Editing a minibinder against a DUF7768 domain-containing protein

The target was a DUF7768 domain-containing protein: MSRMKKLIYTAMSKKNFFQKWRIVKFVLENGQVPLNPFMLFDYFLVDSIDHDLVRNSNNAIIERCDELWTFGEIADGVKKEIEIAKKLNKPIKYFDISKLPEEIKEIQENKIIFEGD

The starting binder was: DEEDEEDLEELEEIVRHPDDPQASRELLGRGRAIAAGAPIPPGSTYLEDILEEAYPLEPPRSQRAIEVVLRLKRRQRRRQ

Predicted structure:
Amino acid sequence: MSRMKKLIYTAMSKKNFFQKWRIVKFVLENGQVPLNPFMLFDYFLVDSIDHDLVRNSNNAIIERCDELWTFGEIADGVKKEIEIAKKLNKPIKYFDISKLPEEIKEIQENKIIFEGD
Amino acid sequence: DEEDEEDLEELEEIVRHPDDPQASRELLGRGRAIAAGAPIPPGSTYLEDILEEAYPLEPPRSQRAIEVVLRLKRRQRRRQ
């Protein structure tokens, strides 16, 4: 019997774009398979197509992932991704990355911070 | 373009002495692709949107690299 690793959608704000490699590394070190949309969709591709195609593709990816893990403050786009995961009854974890590069720490949903104010 | 070459030289210097090596190498790669004439679809601002959102959180030399890449892209857009 194989022990299947979980496929994890790594939801994160554009403002944390340069932290994406640390986020992916964290998921790997936790024994799971990360799927990061900023690593999957290269600059030339994203800049060459309608942004809605990228967003719709990310939503389809969430439908196929086992879990959704958020990293950092929650942007409007990530709010929508959380709602998709909830509708599909997928487990969701929330991580604080404010102490990068030193640590990524899981937090409870009632401790999440939304971008803006 | 001589301005493009000056910009690429600045990015290369940042990569040699980076605040964030991964970010700096990525930004150099973006700058090189832009300078080589990578096509820009009409109306596309997705790279600018990402870089401008990320800018305030980055250390000084990465911020400088972002500024250089944005300048390169704006110059290329004006050519098209």

Every structure and every change in binding here was predicted by computation, and none was confirmed by measurement.

The first mutant carried L27M and E58Q. Binder residues L27, in helix 2, and E58, in a loop, both rested against the target's F18. Think of this pair as a predicted downgrade to binding, so the starting design remained the reference, the best design so far. M27 and Q58 both still reached F18, and the contacts did not explain the loss.

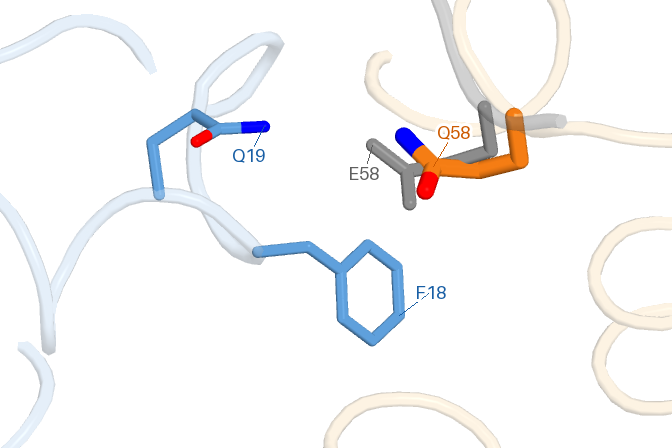
E58Q near the target's F18 and Q19, with the old side chain gray, the new one orange and target residues blue. Dashes in these pictures mark polar contacts in a single prediction; some don't hold up in repeat predictions, and the text doesn't count them.

Next came L27Y, L57A and K73F. L27 touched the target's F18, L57 in helix 3 touched its K15, and K73 in helix 4 formed a salt bridge with its D47. In terms of predicted binding, the edits made the binder far inferior to the reference. No reliable bound structure emerged. Crowding at F18, a shorter side chain beside K15 and the loss of a charge partner for D47 could each have contributed.

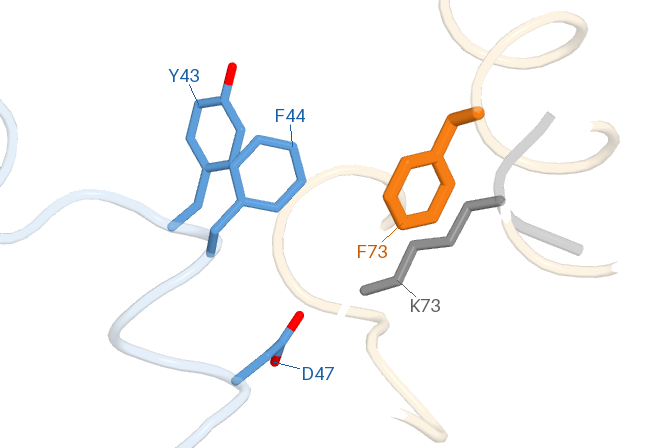
K73F with the target's Y43, F44 and D47.

D20L and A38G changed two loop residues: D20 made a salt bridge with the target's R22, and A38 lay against its F44. Edited this way, the binder was expected to bind less strongly. Neither new residue kept a steady contact. Elsewhere, the binder's E26 left the target's F17, and its Y46 lost a backbone hydrogen bond to D47. Removing a charge and a methyl group may have loosened the neighboring interface too.

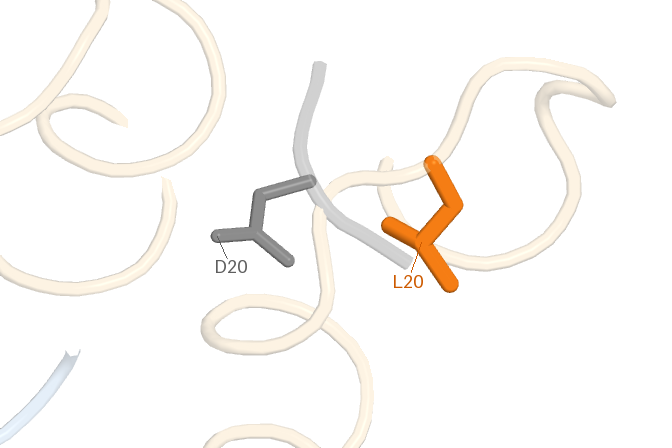
D20L, with the old binder laid onto the new pose and no target residue close enough to draw.

The following mutant combined E26R, R30H and A54V. In helix 2, E26 touched the target's F17 and paired with its K20, while R30 paired with D42 and leaned on Y43. In helix 3, A54 sat against the target's K15 and F18. The modelled complex was likely far looser than with the reference. Its arrangement was too uncertain to read, but arginine would face a like charge at K20, and valine might crowd a space suited to alanine.

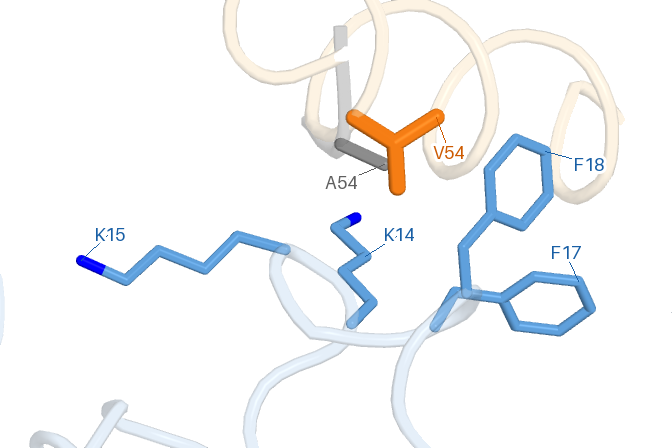
A54V with the target's K14, K15, F17 and F18.

T45D, L51T and E53A all fell in helix 3. T45 grazed the target's D47, L51 touched F18, and E53 lay along K14 and K15, near the like-charged E115. Think of this set as a large predicted downgrade. The binder found no convincing placement. Any relief from repulsion at E115 may have been outweighed by putting an acid near D47, withdrawing one from the lysines and thinning the hydrophobic cover on F18.

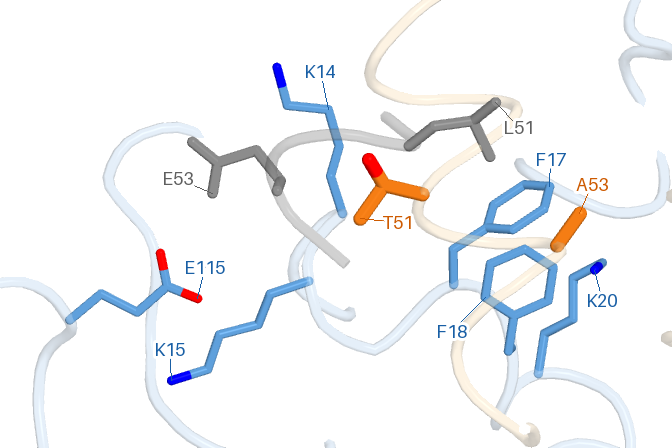
L51T and E53A, laid onto the earlier design's pose, with the target's K14, K15, F18 and E115.

Then came L27I, R30E and A54I. L27 and A54 both bordered the target's F18, A54 also met K15, and R30 engaged D42 and Y43. For binding the target, the computed result was far inferior to the reference, with no trustworthy complex to inspect. Glutamate would turn the attraction to D42 into repulsion, and branched isoleucines might fit poorly around F18.

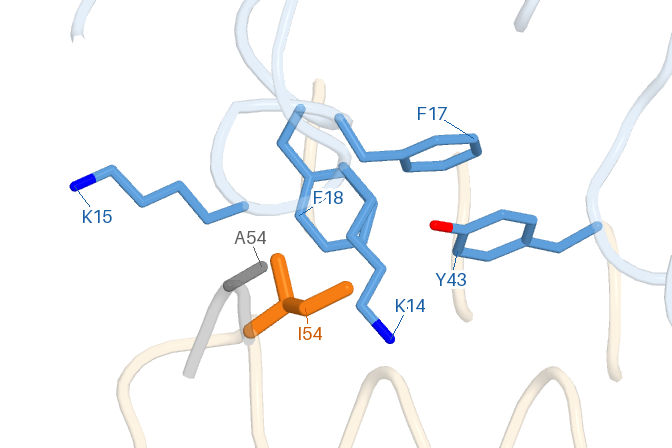
A54I with the target's K14, K15, F17, F18 and Y43.

Another mutant brought together H17Q, A38V and K73Y. H17, in a loop, had no steady target contact, A38 touched the target's F44, and K73 paired with its D47. With these edits, the binder was predicted to bind about as strongly, and the reference stayed. Q17 remained out of contact, V38 still met F44, and Y73 only brushed D47. The salt bridge seemed dispensable, unless another edit made up for it.

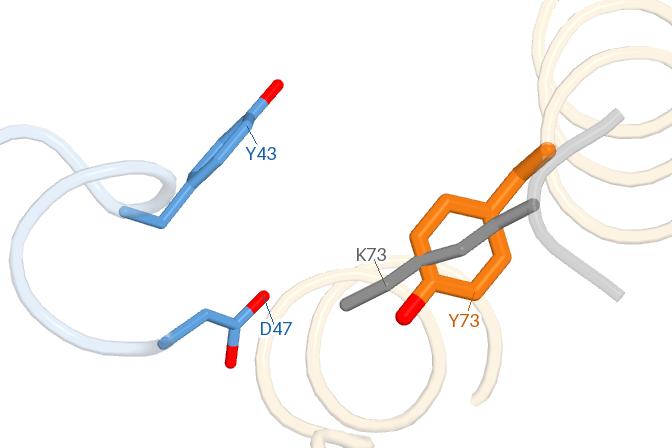
K73Y with the target's Y43 and D47.

Q22N, E26D and E58K followed. Q22 in helix 2 rested on the target's W21, E26 engaged F17 and K20, and E58 touched F18. The predicted complex was likely much looser than with the reference. The binder shifted, and although K58 still met F18, N22 lost steady contact and D26 landed against Y43 and the like-charged D42. The binder's L27 moved to Y43 and R30 reached D47, while A23 and L27 left F18 and D20 parted from R22. Perhaps the shorter side chains could no longer hold helix 2 in place.

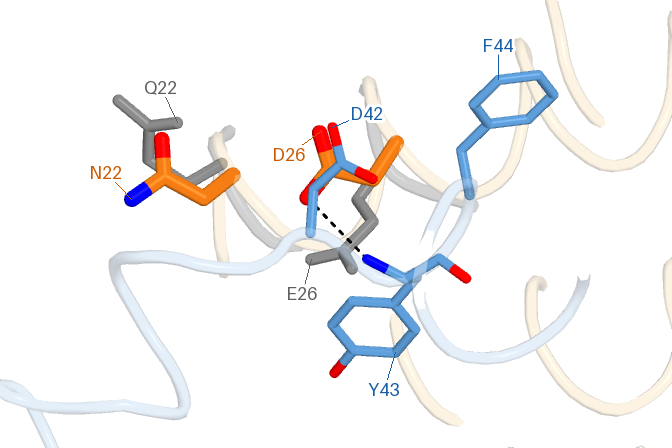
E26D and Q22N, with the old binder laid onto the new pose, and the target's D42, Y43 and F44.

The next edits were E26Q, L47N and A54M. E26 met the target's F17 and K20, the binder's L47 in helix 3 lay on Y43, and A54 met K15 and F18. Think of them as a large downgrade in computed binding. No dependable structure resulted. Glutamine gave up the charge facing K20, and asparagine put a polar group by an aromatic ring. Every larger residue tried at position 54 had now fared badly, suggesting limited room, though always alongside other edits.

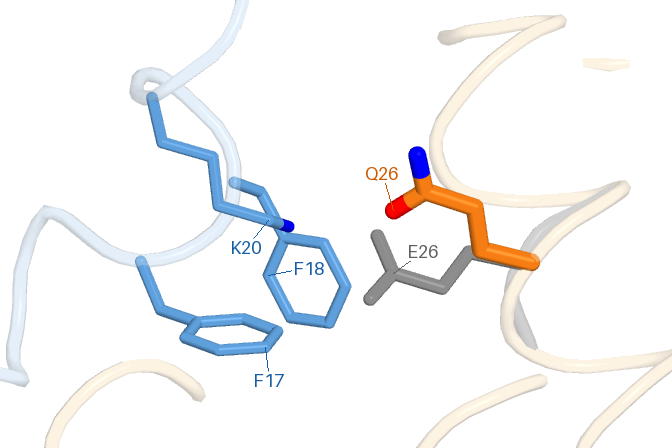
E26Q, laid onto the earlier design's pose, with the target's F17, F18 and K20.

P41T, L47N and I50F came together. The loop residue P41 touched the target's D47 and S48, L47 touched Y43, and I50 in helix 3 nestled among K14, F17 and F38. In terms of binding, the mutant was predicted to be far inferior to the reference. T41 hydrogen-bonded to the backbone of D47, N47 to D47 and the backbone of Y43, and F50 kept the same neighbors. But the binder's R30 lost its salt bridge, S44 its packing on D47, and Y46 its backbone bond to D47. The new hydrogen bonds apparently could not repay those losses and the cost of removing water from asparagine.

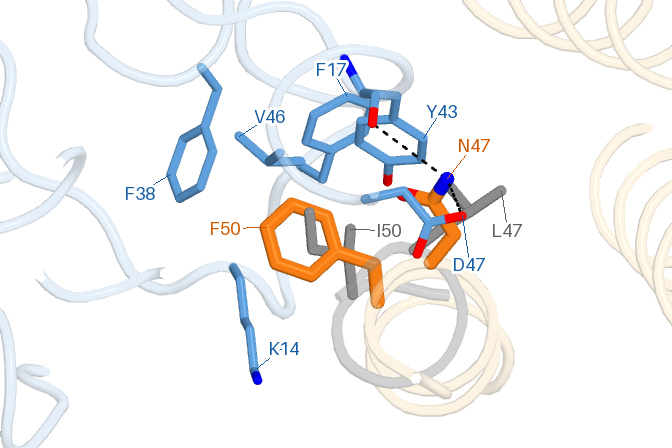
I50F and L47N with the target's K14, F17, F38, Y43 and D47.

L27F and L47V replaced the leucines lying on the target's F18 and Y43, respectively. So edited, the binder was expected to bind far less strongly, and it could not be placed with confidence. Both replacements were hydrophobic, so shape probably mattered: phenylalanine is bulkier than leucine, while valine is shorter and less comfortable in a helix.

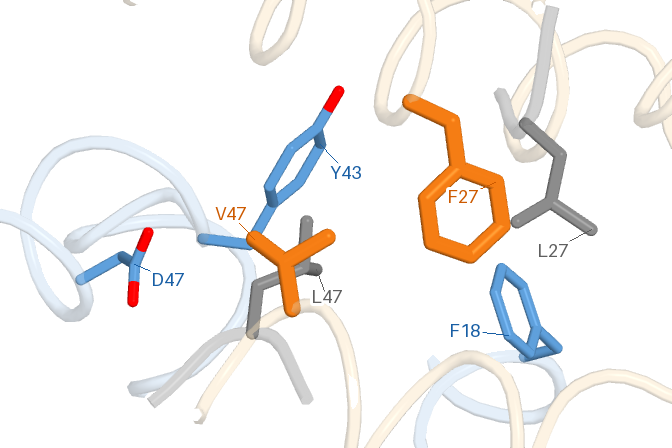
L47V and L27F with the target's F18, Y43 and D47.

A33D and E58D changed a helix 2 alanine touching the target's F44 and the glutamate touching its F18. The computed complex was likely far looser than with the reference. There was no credible pose to explain it, but both edits would bring a carboxylate on a short side chain up to a nonpolar ring.

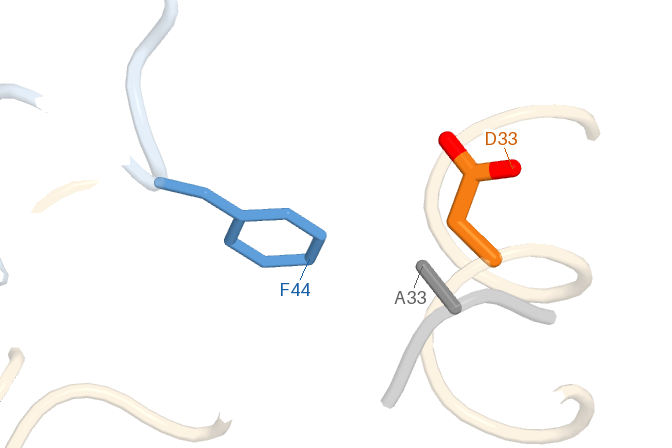
A33D with the target's F44.

P41R and K73Y flanked the target's D47, which P41 touched along with S48, and with which K73 formed a salt bridge. Think of this pair as a predicted upgrade to binding, and both edits entered the new reference. R41 made a backbone-to-backbone hydrogen bond with D47 and lay along the target's S48, I49 and D50. Y73 now packed against D47 and hydrogen-bonded to it. Replacing proline freed a backbone NH, which may have let the loop settle closer. Since K73Y had earlier appeared in a neutral mutant, R41 looked important, though neither edit was tested alone.

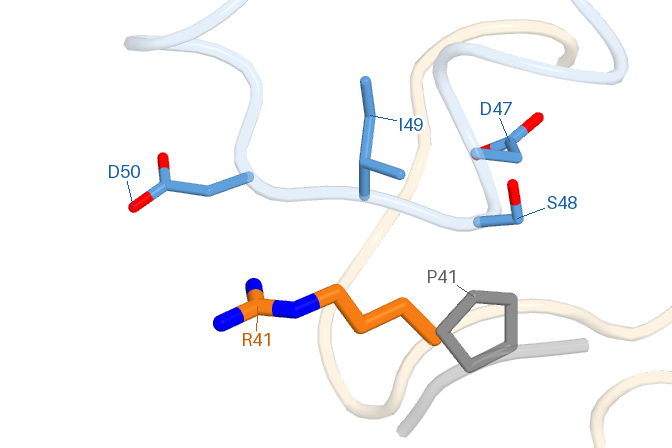
P41R with the target's D47, S48, I49 and D50.

On that reference came R16E, R30M and A33I. R16 in helix 1 had no steady target contact. R30 paired with the target's D42, hydrogen-bonded to Y43 and touched Y43 and F44, while A33 now only skimmed F44. In predicted binding, the mutant was superior to the reference, and all three edits were carried forward. E16 stayed out of contact, M30 lay against F17 and Y43, and I33 packed against F44. The binder's I34 also reached F44, I40 reached D47, and R41 gained a hydrogen bond to the backbone of I49. Fuller hydrophobic cover of the aromatic rings plausibly outweighed the lost salt bridge.

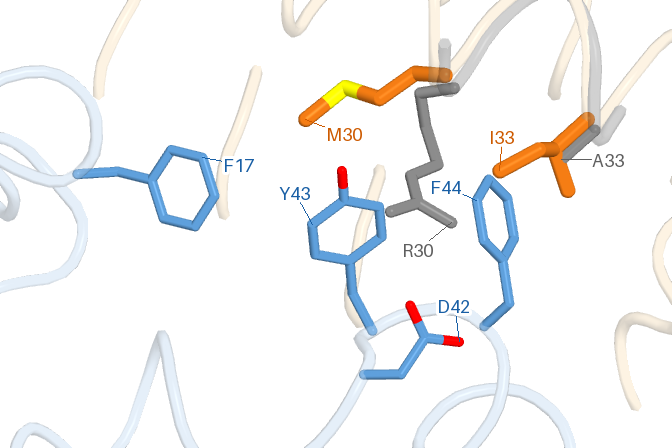
R30M and A33I with the target's F17, D42, Y43 and F44.

E58V and I66L altered a loop residue and a helix 4 residue that both touched the target's F18. With them, the binder was predicted to bind less strongly, and the reference stood. V58 kept its contact, but L66 scarcely reached the ring. The binder's M30 picked up F18, while E26 lost a hydrogen bond to Y43 and I50 lost F38. Reshaping the surface around F18 may have disturbed the packing nearby.

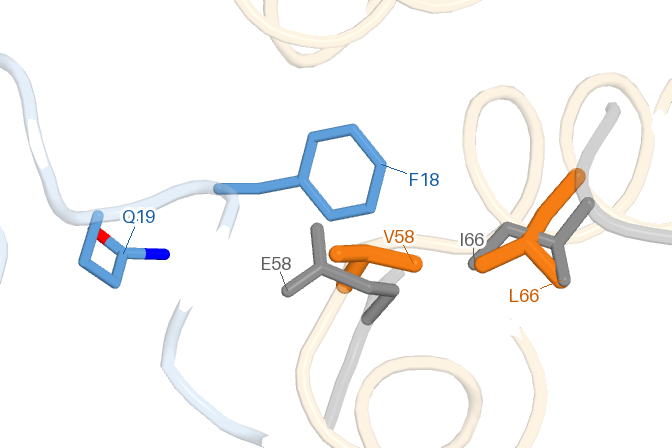
E58V and I66L with the target's F18 and Q19.

M30Y and R41P were then tried. M30 touched the target's F17 and Y43, and R41 ran along S48 and I49, bonding to the backbones of D47 and I49. The modelled complex was likely far looser than with the reference. Y30 kept the same partners, but P41 touched D47 and S48 without either hydrogen bond. The binder's D20 regained R22, while E26 lost its bond to Y43, I34 left F44 and I40 left D47. Proline's missing NH offered one explanation, and tyrosine's bulk another.

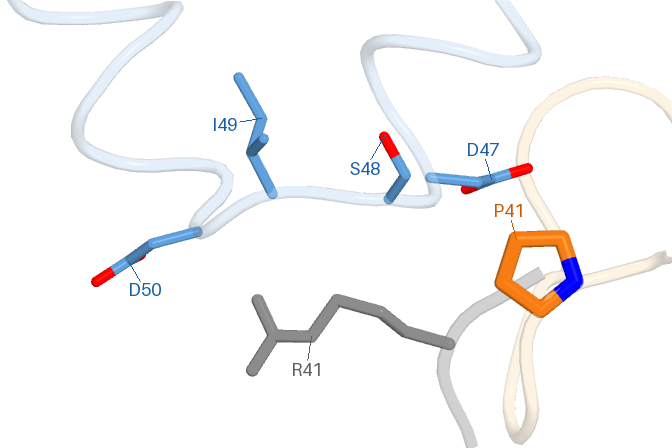
R41P with the target's D47, S48, I49 and D50.

The best design overall carried R16E, R30M, A33I, P41R and K73Y. It had a confidently modelled interface and was predicted to bind far better than the start: DEEDEEDLEELEEIVEHPDDPQASRELLGMGRIIAAGAPIRPGSTYLEDILEEAYPLEPPRSQRAIEVVLRLYRRQRRRQ

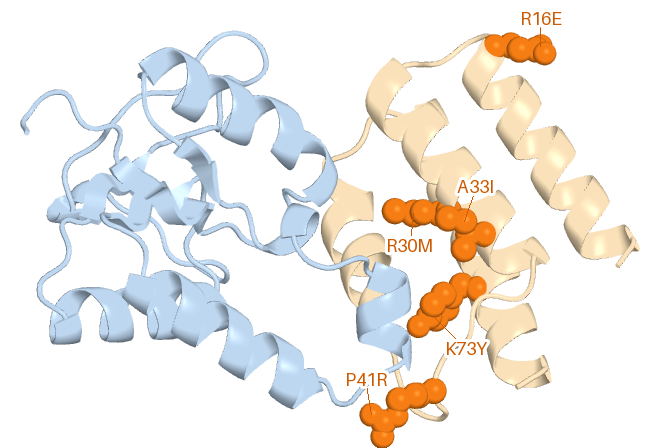
The whole final complex, with the target pale blue, the binder pale orange and side chains that differ from the start as orange spheres.

The predictions favored close hydrophobic packing on the target's aromatic residues. Its F18 was surrounded by the binder's A23, L27, L51, A54, E58 and I66, with leucine preferred at 27 and alanine at 54. Its F17, F38, Y43 and F44 were covered by the binder's M30, I33, I34, Y46, L47 and I50, mostly medium-sized nonpolar side chains.

Around the target's D47, the predictions favored hydrogen bonds from the binder's R41 backbone, S44, Y73 and the backbone of Y46 and L47. They also favored keeping glutamate at 26, opposite the target's K20, whereas the salt bridges to D42 and D47 could be traded away. They disfavored proline at 41, bulkier residues at 27 and 54, short polar or acidic groups against the rings, and acids facing D42 or D47. Because edits always came in groups, each of these preferences remained an inference.